Scientist: The target is the bacterial sulfurtransferase complex subunit TusB: MLHLILNSPFQSQALAQALSYLQPEDELVLMQDAVIAASAPQWSEQLADIPLYVMQEDLQARGLHHRVGNVLDMAGLVALIAQKGSPRTWGG

The starting nanobody, numbered sequentially along its chain, is: QLQLVESGGGLVQAGGSMRLSCAASGTIKAWSVGWHRQAPGKQRELVAKIRSTRTEYDDSVKGRFTISRDNTKNTVYLQMNSLKVEDTAVYYCAAIWFPTGELHYWGQGTQVTVSS

Here is the predicted structure of the unmutated complex.
Amino acid sequence: MLHLILNSPFQSQALAQALSYLQPEDELVLMQDAVIAASAPQWSEQLADIPLYVMQEDLQARGLHHRVGNVLDMAGLVALIAQKGSPRTWGG
Amino acid sequence: QLQLVESGGGLVQAGGSMRLSCAASGTIKAWSVGWHRQAPGKQRELVAKIRSTRTEYDDSVKGRFTISRDNTKNTVYLQMNSLKVEDTAVYYCAAIWFPTGELHYWGQGTQVTVSS
């Protein structure tokens, strides 16, 4: 299953809740304000070995550089959804 | 389902060294993998664990034991140096799915016997 996370972990429980349901075959996509989790040191350590993606457009819009995760653009997200099936969205 | 197989146990003299291996049937990324031991008449206790680059050791083994992993072989190692008779136990490999902490898998155990 693919999990899409939209909110900052500093302002919402969306990421923490998604992690509580994460299974070994699942993957995370950090979008919108959630991309800060890939940059902030305390969250970057928690996420270090987890298979996750971070949206390039959202990093650029916020002037952030990721420390963890695989950078993904919108075309890559569409391809990933086609491969993994319908995602679950957290936050909004 | 993650299967864990320990190897490397046996008989060793006090002061000696031994290396245990725990081979996993799949990727160990995002898993916290560690060694526990159970001596006769005692409760099973954590010896060492590793996730990513983070390691944790029981105080009784710090400086003598080193845990490491090889993600390409899906294997975790426990290097045991300066072995003492009190290290005698069955050593179990355990893996916990780090994000939730709810998936726990154990190996069958390997005997380590330290003679004086």

Colleague: Every structure and binding outcome here comes from computation rather than experiment.

Scientist: What does Trp97Tyr do in the binder's CDR3?

Colleague: The starting design has no reliable placement on the target, so Trp97 has no contacts to assign. With tyrosine, predicted affinity is lower. This mutant cannot be placed either, so the contacts offer no explanation, and the starting design remains the baseline.

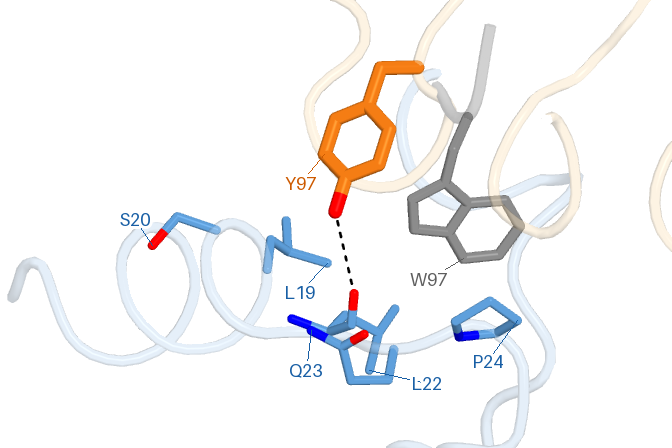
Trp97Tyr is shown with the old side chain in gray, the new one in orange, and target Leu19, Ser20, Leu22, Gln23 and Pro24 in blue. Each close-up shows one of several predicted models, with close polar atoms joined by dashes; the description keeps to bonds found in a majority of the models.

Scientist: And Phe98Leu, one position along?

Colleague: What Phe98 touches is likewise unknown. Predicted binding is essentially unchanged. The leucine does rest against target Asp49, but that contact brings no clear advantage, so the baseline keeps phenylalanine.

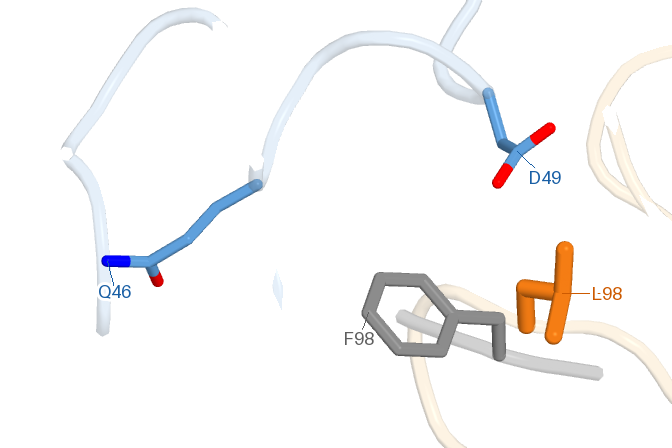
Phe98Leu is shown with target Gln46 and Asp49.

Scientist: What about Pro99Gly in the same loop?

Colleague: Pro99 has no defined partners in the starting design. The mutation is predicted to diminish binding, and the binder's position stays uncertain. Proline restricts the backbone while glycine frees it, so a floppier CDR3 is one possible cause.

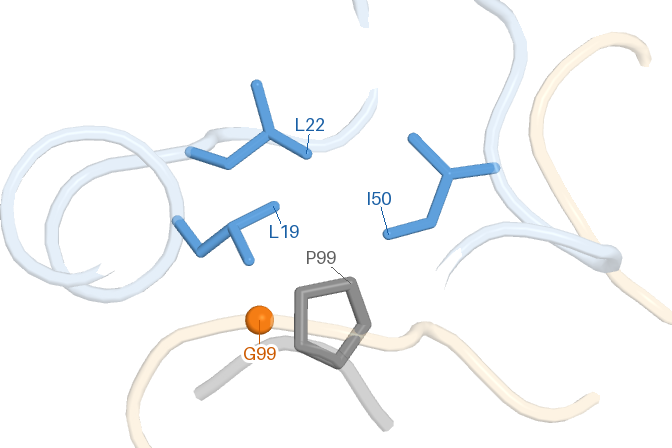
Pro99Gly appears with target Leu19, Leu22 and Ile50.

Scientist: How does a long, charged side chain fare there, with Pro99Arg?

Colleague: Against the same unplaced baseline, predicted affinity decreases. No dependable arrangement emerges for this mutant. Since two such different replacements both fall short, the loss of proline's ring may be the common problem. Pro99 stays.

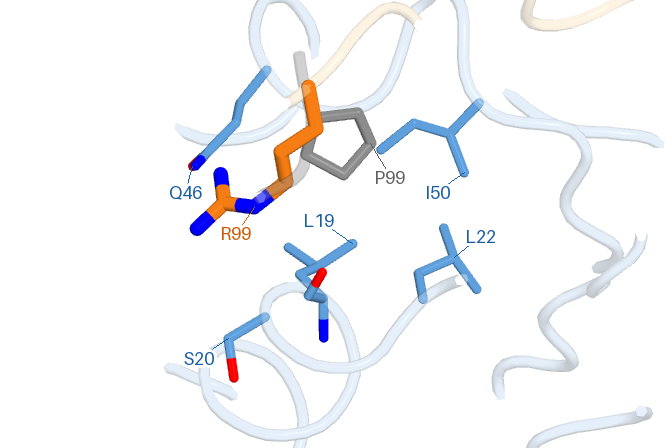
Pro99Arg is drawn with target Leu19, Ser20, Leu22, Gln46 and Ile50.

Scientist: Moving to CDR2, what happens with Arg51His?

Colleague: The partners of Arg51 cannot be read from the starting model. Predicted binding is reduced, and arginine is retained. Histidine is shorter and mostly neutral, but with the mutant's placement also unresolved, I cannot tie the result to any contact.

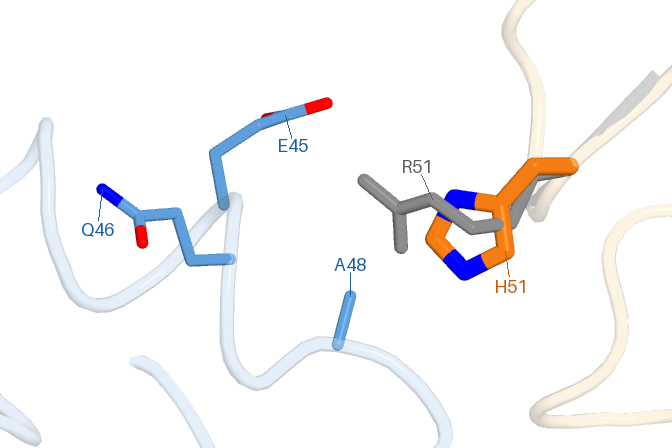
Arg51His is shown with target Glu45, Gln46 and Ala48.

Scientist: What does reversing a charge in CDR3 do, with Glu102Lys?

Colleague: Glu102 has no assignable contacts either. The mutation is predicted to boost binding, and this mutant becomes the baseline. The binder now has a defined position on the target, although Lys102 itself makes no consistent contact. The site includes the acidic target residues Glu45 and Asp49, so a more positive binder may suit it electrostatically, but that is only an inference.

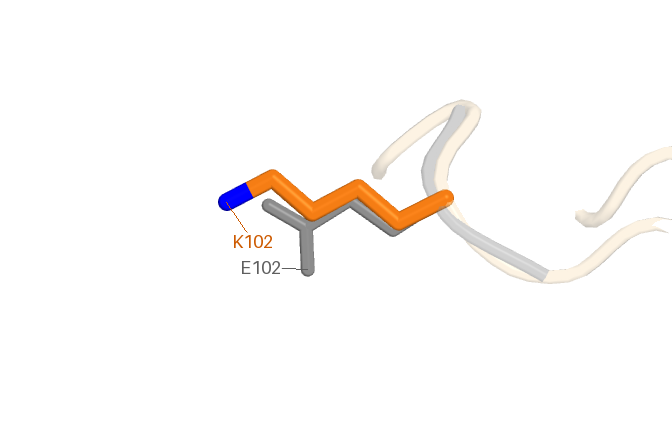
Glu102Lys is shown with no target residue close enough to draw.

Scientist: With Lys102 in place, what about Ala30Phe in CDR1?

Colleague: Ala30 lies against target Ile50. Predicted affinity is lower with phenylalanine, and the binder no longer settles into a reliable position. A space that accepts a methyl group may be too tight for an aromatic ring. The mutation is dropped.

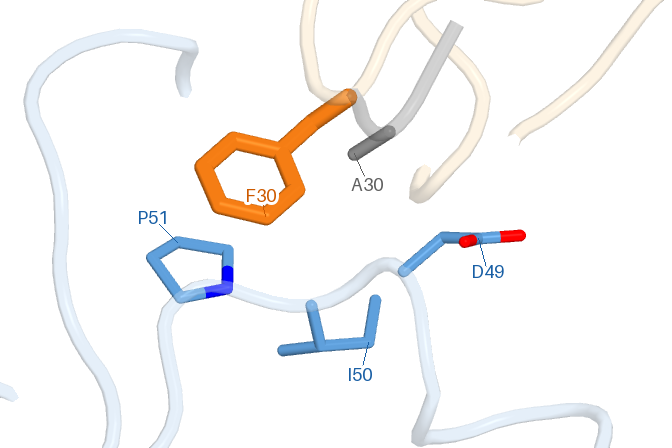
Ala30Phe appears with target Asp49, Ile50 and Pro51.

Scientist: And its neighbor, Lys29Tyr?

Colleague: Lys29 sits against target Asp49. Predicted affinity decreases sharply, and the mutant's placement becomes uncertain. A flexible, positive side chain probably suits that acidic neighbor better than a bulky neutral ring, though the baseline shows no salt bridge between them. Lysine stays.

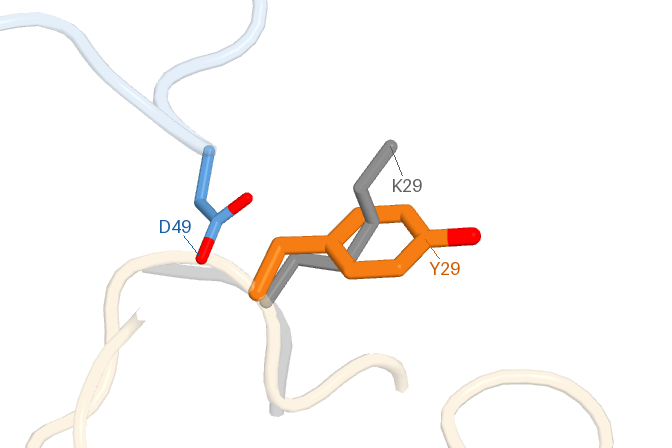
Lys29Tyr is drawn with target Asp49.

Scientist: What does Trp97Met do to this baseline?

Colleague: Here Trp97 hydrogen-bonds to the backbone of target Leu22 and lies across Leu22, Gln23 and Pro24. Predicted binding is greatly reduced, and no trustworthy complex emerges. Methionine is hydrophobic but has neither the broad ring nor its NH donor, and losing those likely removes an anchor. Tryptophan is kept.

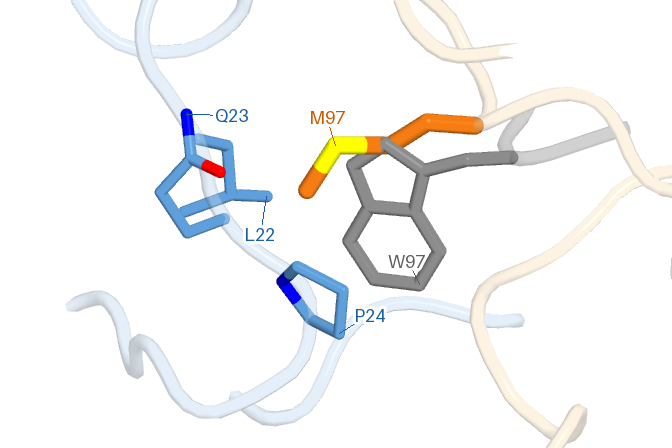
Trp97Met is shown with target Leu22, Gln23 and Pro24.

Scientist: How about an aromatic residue in CDR2, Arg51Tyr?

Colleague: Arg51 donates a hydrogen bond to the backbone of target Glu45. With tyrosine, predicted binding is about the same. The new ring leans on target Asp49 instead, so one contact may roughly compensate for the other. The baseline retains arginine.

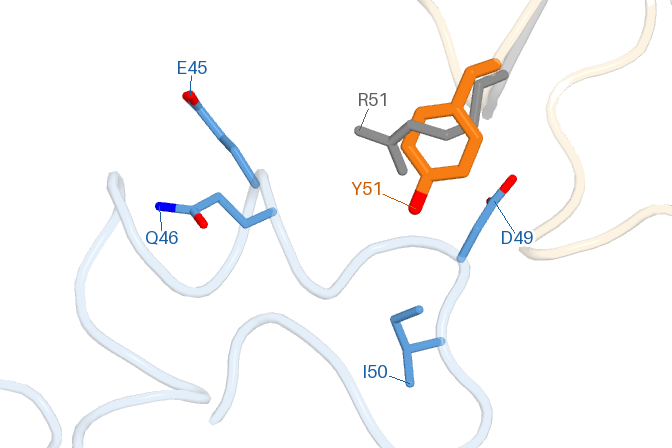
Arg51Tyr appears with target Glu45, Gln46, Asp49 and Ile50.

Scientist: And Thr53Glu, also in CDR2?

Colleague: Thr53 has no persistent contact with the target. Predicted affinity is effectively unchanged, and the mutation is not carried forward. Glutamate finds no regular partner either, which probably explains the tolerance. It also suggests that overall charge alone does not account for the result at binder position 102.

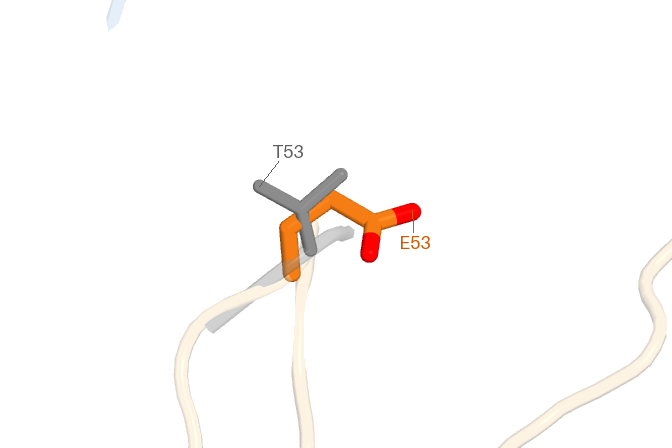
Thr53Glu is shown without target residues, as none lies near enough.

Scientist: What happens when a side chain is removed, as in Ala30Gly?

Colleague: That takes away the methyl group of the alanine touching target Ile50. Predicted affinity increases, making Ala30Gly+Glu102Lys the baseline. Gly30 uses its backbone to hydrogen-bond with target Asp49, including a link to that residue's own backbone, and binder Ser52 now touches Asp49 too. Glycine's small size and flexibility probably let the loop approach more closely, which also fits the loss with phenylalanine.

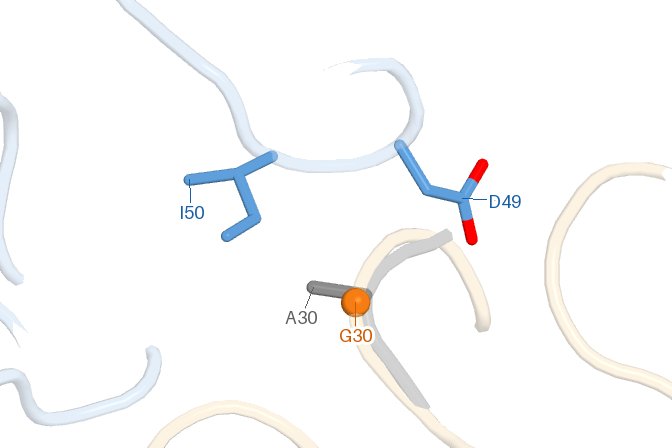
Ala30Gly is drawn with target Asp49 and Ile50.

Scientist: Back in CDR3, what does Thr100Asn do?

Colleague: Thr100 rests on target Ser20. Predicted binding is improved, and the mutation joins the baseline. Asn100 keeps that contact and adds hydrogen bonds to the backbone of target Leu19, Ser20 and Leu22. Its amide reaches farther than threonine's hydroxyl and can both donate and accept, which likely suits this exposed backbone. Elsewhere, binder Arg54 meets target Glu45, and binder Lys102 hydrogen-bonds to the backbone of target Ser20, so the benefit may extend beyond the asparagine.

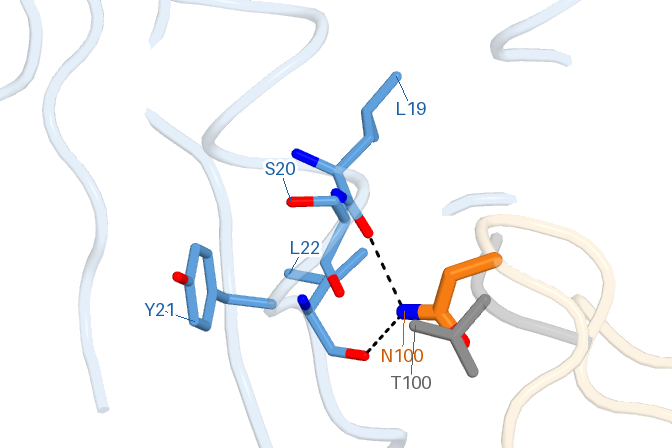
Thr100Asn is shown with target Leu19, Ser20, Tyr21 and Leu22.

Scientist: What about Pro99Tyr, right beside it?

Colleague: Pro99 nestles against target Leu22 and Ile50. The swap is predicted to diminish binding, so it is set aside. Tyrosine keeps those partners, reaches target Leu19 and hydrogen-bonds to the backbone of target Gln46. However, binder Asn100 loses its bond to target Leu19, and binder Lys102 its bond to target Ser20. The added contacts seem to come at the cost of the loop shape that proline supports.

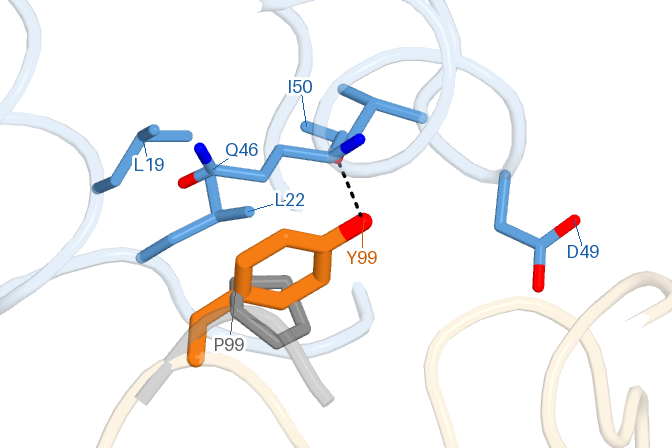
Pro99Tyr appears with target Leu19, Leu22, Gln46, Asp49 and Ile50.

Scientist: And Pro99Val, which is closer in size?

Colleague: It replaces the same proline against target Leu22 and Ile50. Predicted affinity is far lower, and the binder cannot be positioned with any certainty. Similar size and hydrophobicity appear insufficient. Taken with glycine, arginine and tyrosine, this points to proline's backbone constraint, and Pro99 remains.

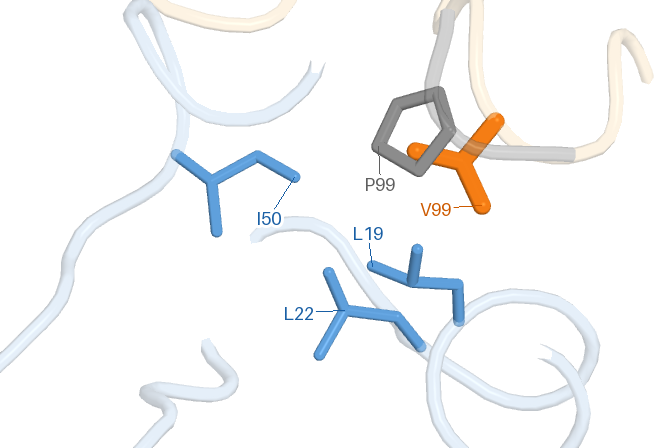
Pro99Val is drawn with target Leu19, Leu22 and Ile50.

Scientist: How does Trp97Phe compare with the baseline?

Colleague: Trp97 still covers target Leu22, Gln23 and Pro24 and bonds to the Leu22 backbone. Predicted affinity decreases steeply, so tryptophan stays. Phenylalanine touches the same residues but cannot make that hydrogen bond, and a new bond from the backbone of binder Ser52 to target Asp49 does not compensate. The indole NH probably matters, perhaps along with the larger ring surface.

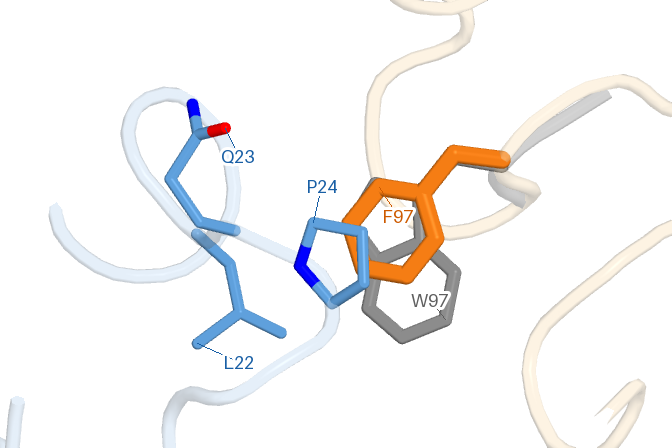
Trp97Phe is shown with target Leu22, Gln23 and Pro24.

Scientist: What about the tryptophan in CDR1, with Trp31Leu?

Colleague: Trp31 presses against target Pro24. Leucine is predicted to diminish binding substantially and is not adopted. It makes no lasting contact with the target. Aromatic faces often pair well with proline rings, and the shorter, branched leucine probably cannot supply that surface.

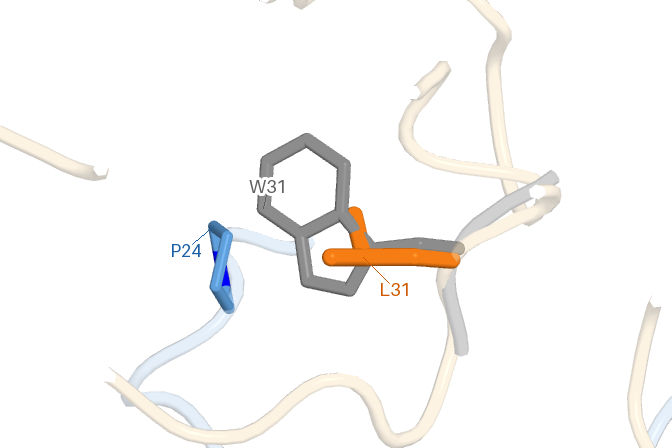
Trp31Leu appears with target Pro24.

Scientist: What does Trp97Met do now that Gly30 and Asn100 are present?

Colleague: The tryptophan it replaces spans target Leu22 to Pro24 and has the hydrogen bond to Leu22. Predicted binding is again greatly reduced, with no reliable placement for the mutant. The contacts gained elsewhere apparently cannot stand in for Trp97, and the baseline holds.

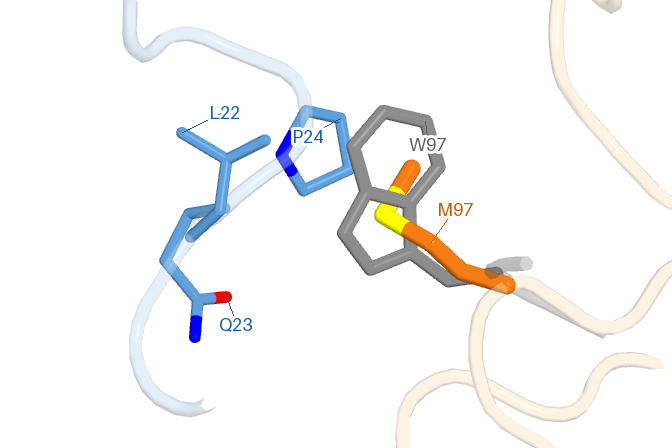
Trp97Met is laid onto the earlier design's pose, with target Leu22, Gln23 and Pro24.

Scientist: And Trp31Met, with its flexible side chain?

Colleague: The contact at stake is again Trp31 against target Pro24. Predicted affinity is much lower, and tryptophan is kept. Methionine does reach Pro24, unlike leucine, yet both fare badly. Merely touching the proline seems insufficient, and the broad, rigid aromatic face is probably what counts.

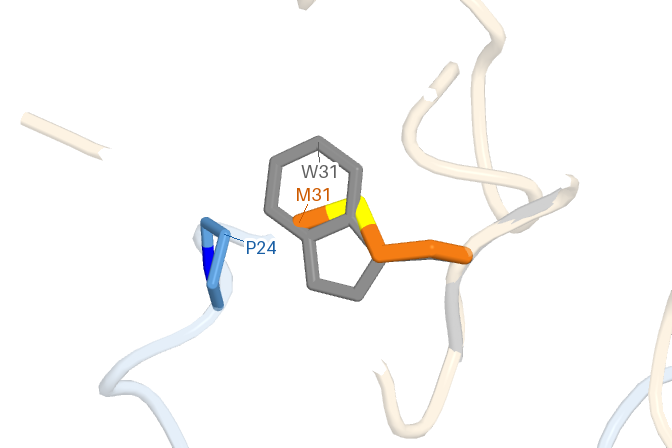
Trp31Met is drawn with target Pro24.

Scientist: Which design ranks best overall?

Colleague: It is Ala30Gly+Thr100Asn+Glu102Lys. Its predicted affinity is far higher than the starting design's, although confidence in the modelled interface is only moderate. Its sequence is: QLQLVESGGGLVQAGGSMRLSCAASGTIKGWSVGWHRQAPGKQRELVAKIRSTRTEYDDSVKGRFTISRDNTKNTVYLQMNSLKVEDTAVYYCAAIWFPNGKLHYWGQGTQVTVSS

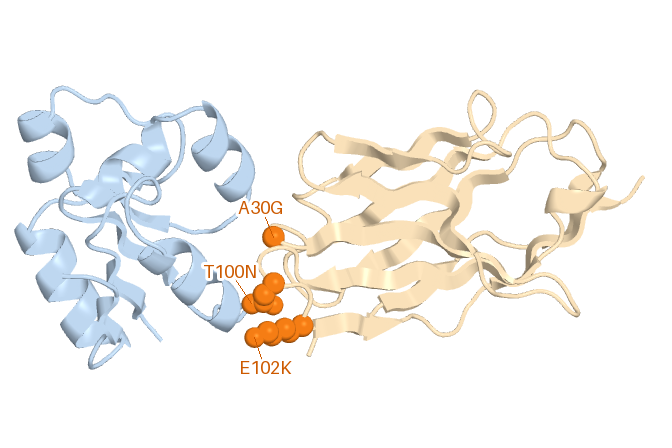
The whole final complex shows the target in pale blue and the binder in pale orange, with side chains that differ from the start as orange spheres.

Scientist: So what does this target want from a binder?

Colleague: Along target Leu19 to Pro24, where a helix gives way to a loop, the predictions favor broad rings and hydrogen bonds to the backbone. Binder Trp97 supplies both, while binder Trp31 and Leu103 join it around target Pro24. Binder position 99 favors proline, which meets target Leu22 and Ile50 and probably shapes CDR3. An asparagine amide at binder position 100 and a lysine at 102 engage the backbone around target Ser20.

On the acidic side of the site, the predictions favor a close approach and positive partners. Binder Arg54 forms a salt bridge with target Glu45, and the binder's framework Arg69 forms one with target Asp49, which binder Ser52 also touches, though no mutant tests those binder positions. Glycine is favored at binder position 30, and lysine over tyrosine at 29.

Binder positions 51, 53 and 98 each tolerate a substitution without clear gain. The predictions argue against bulky rings at 29 or 30, against replacing Pro99, and against trading Trp31 or Trp97 for a smaller side chain, even one that touches the same target residues.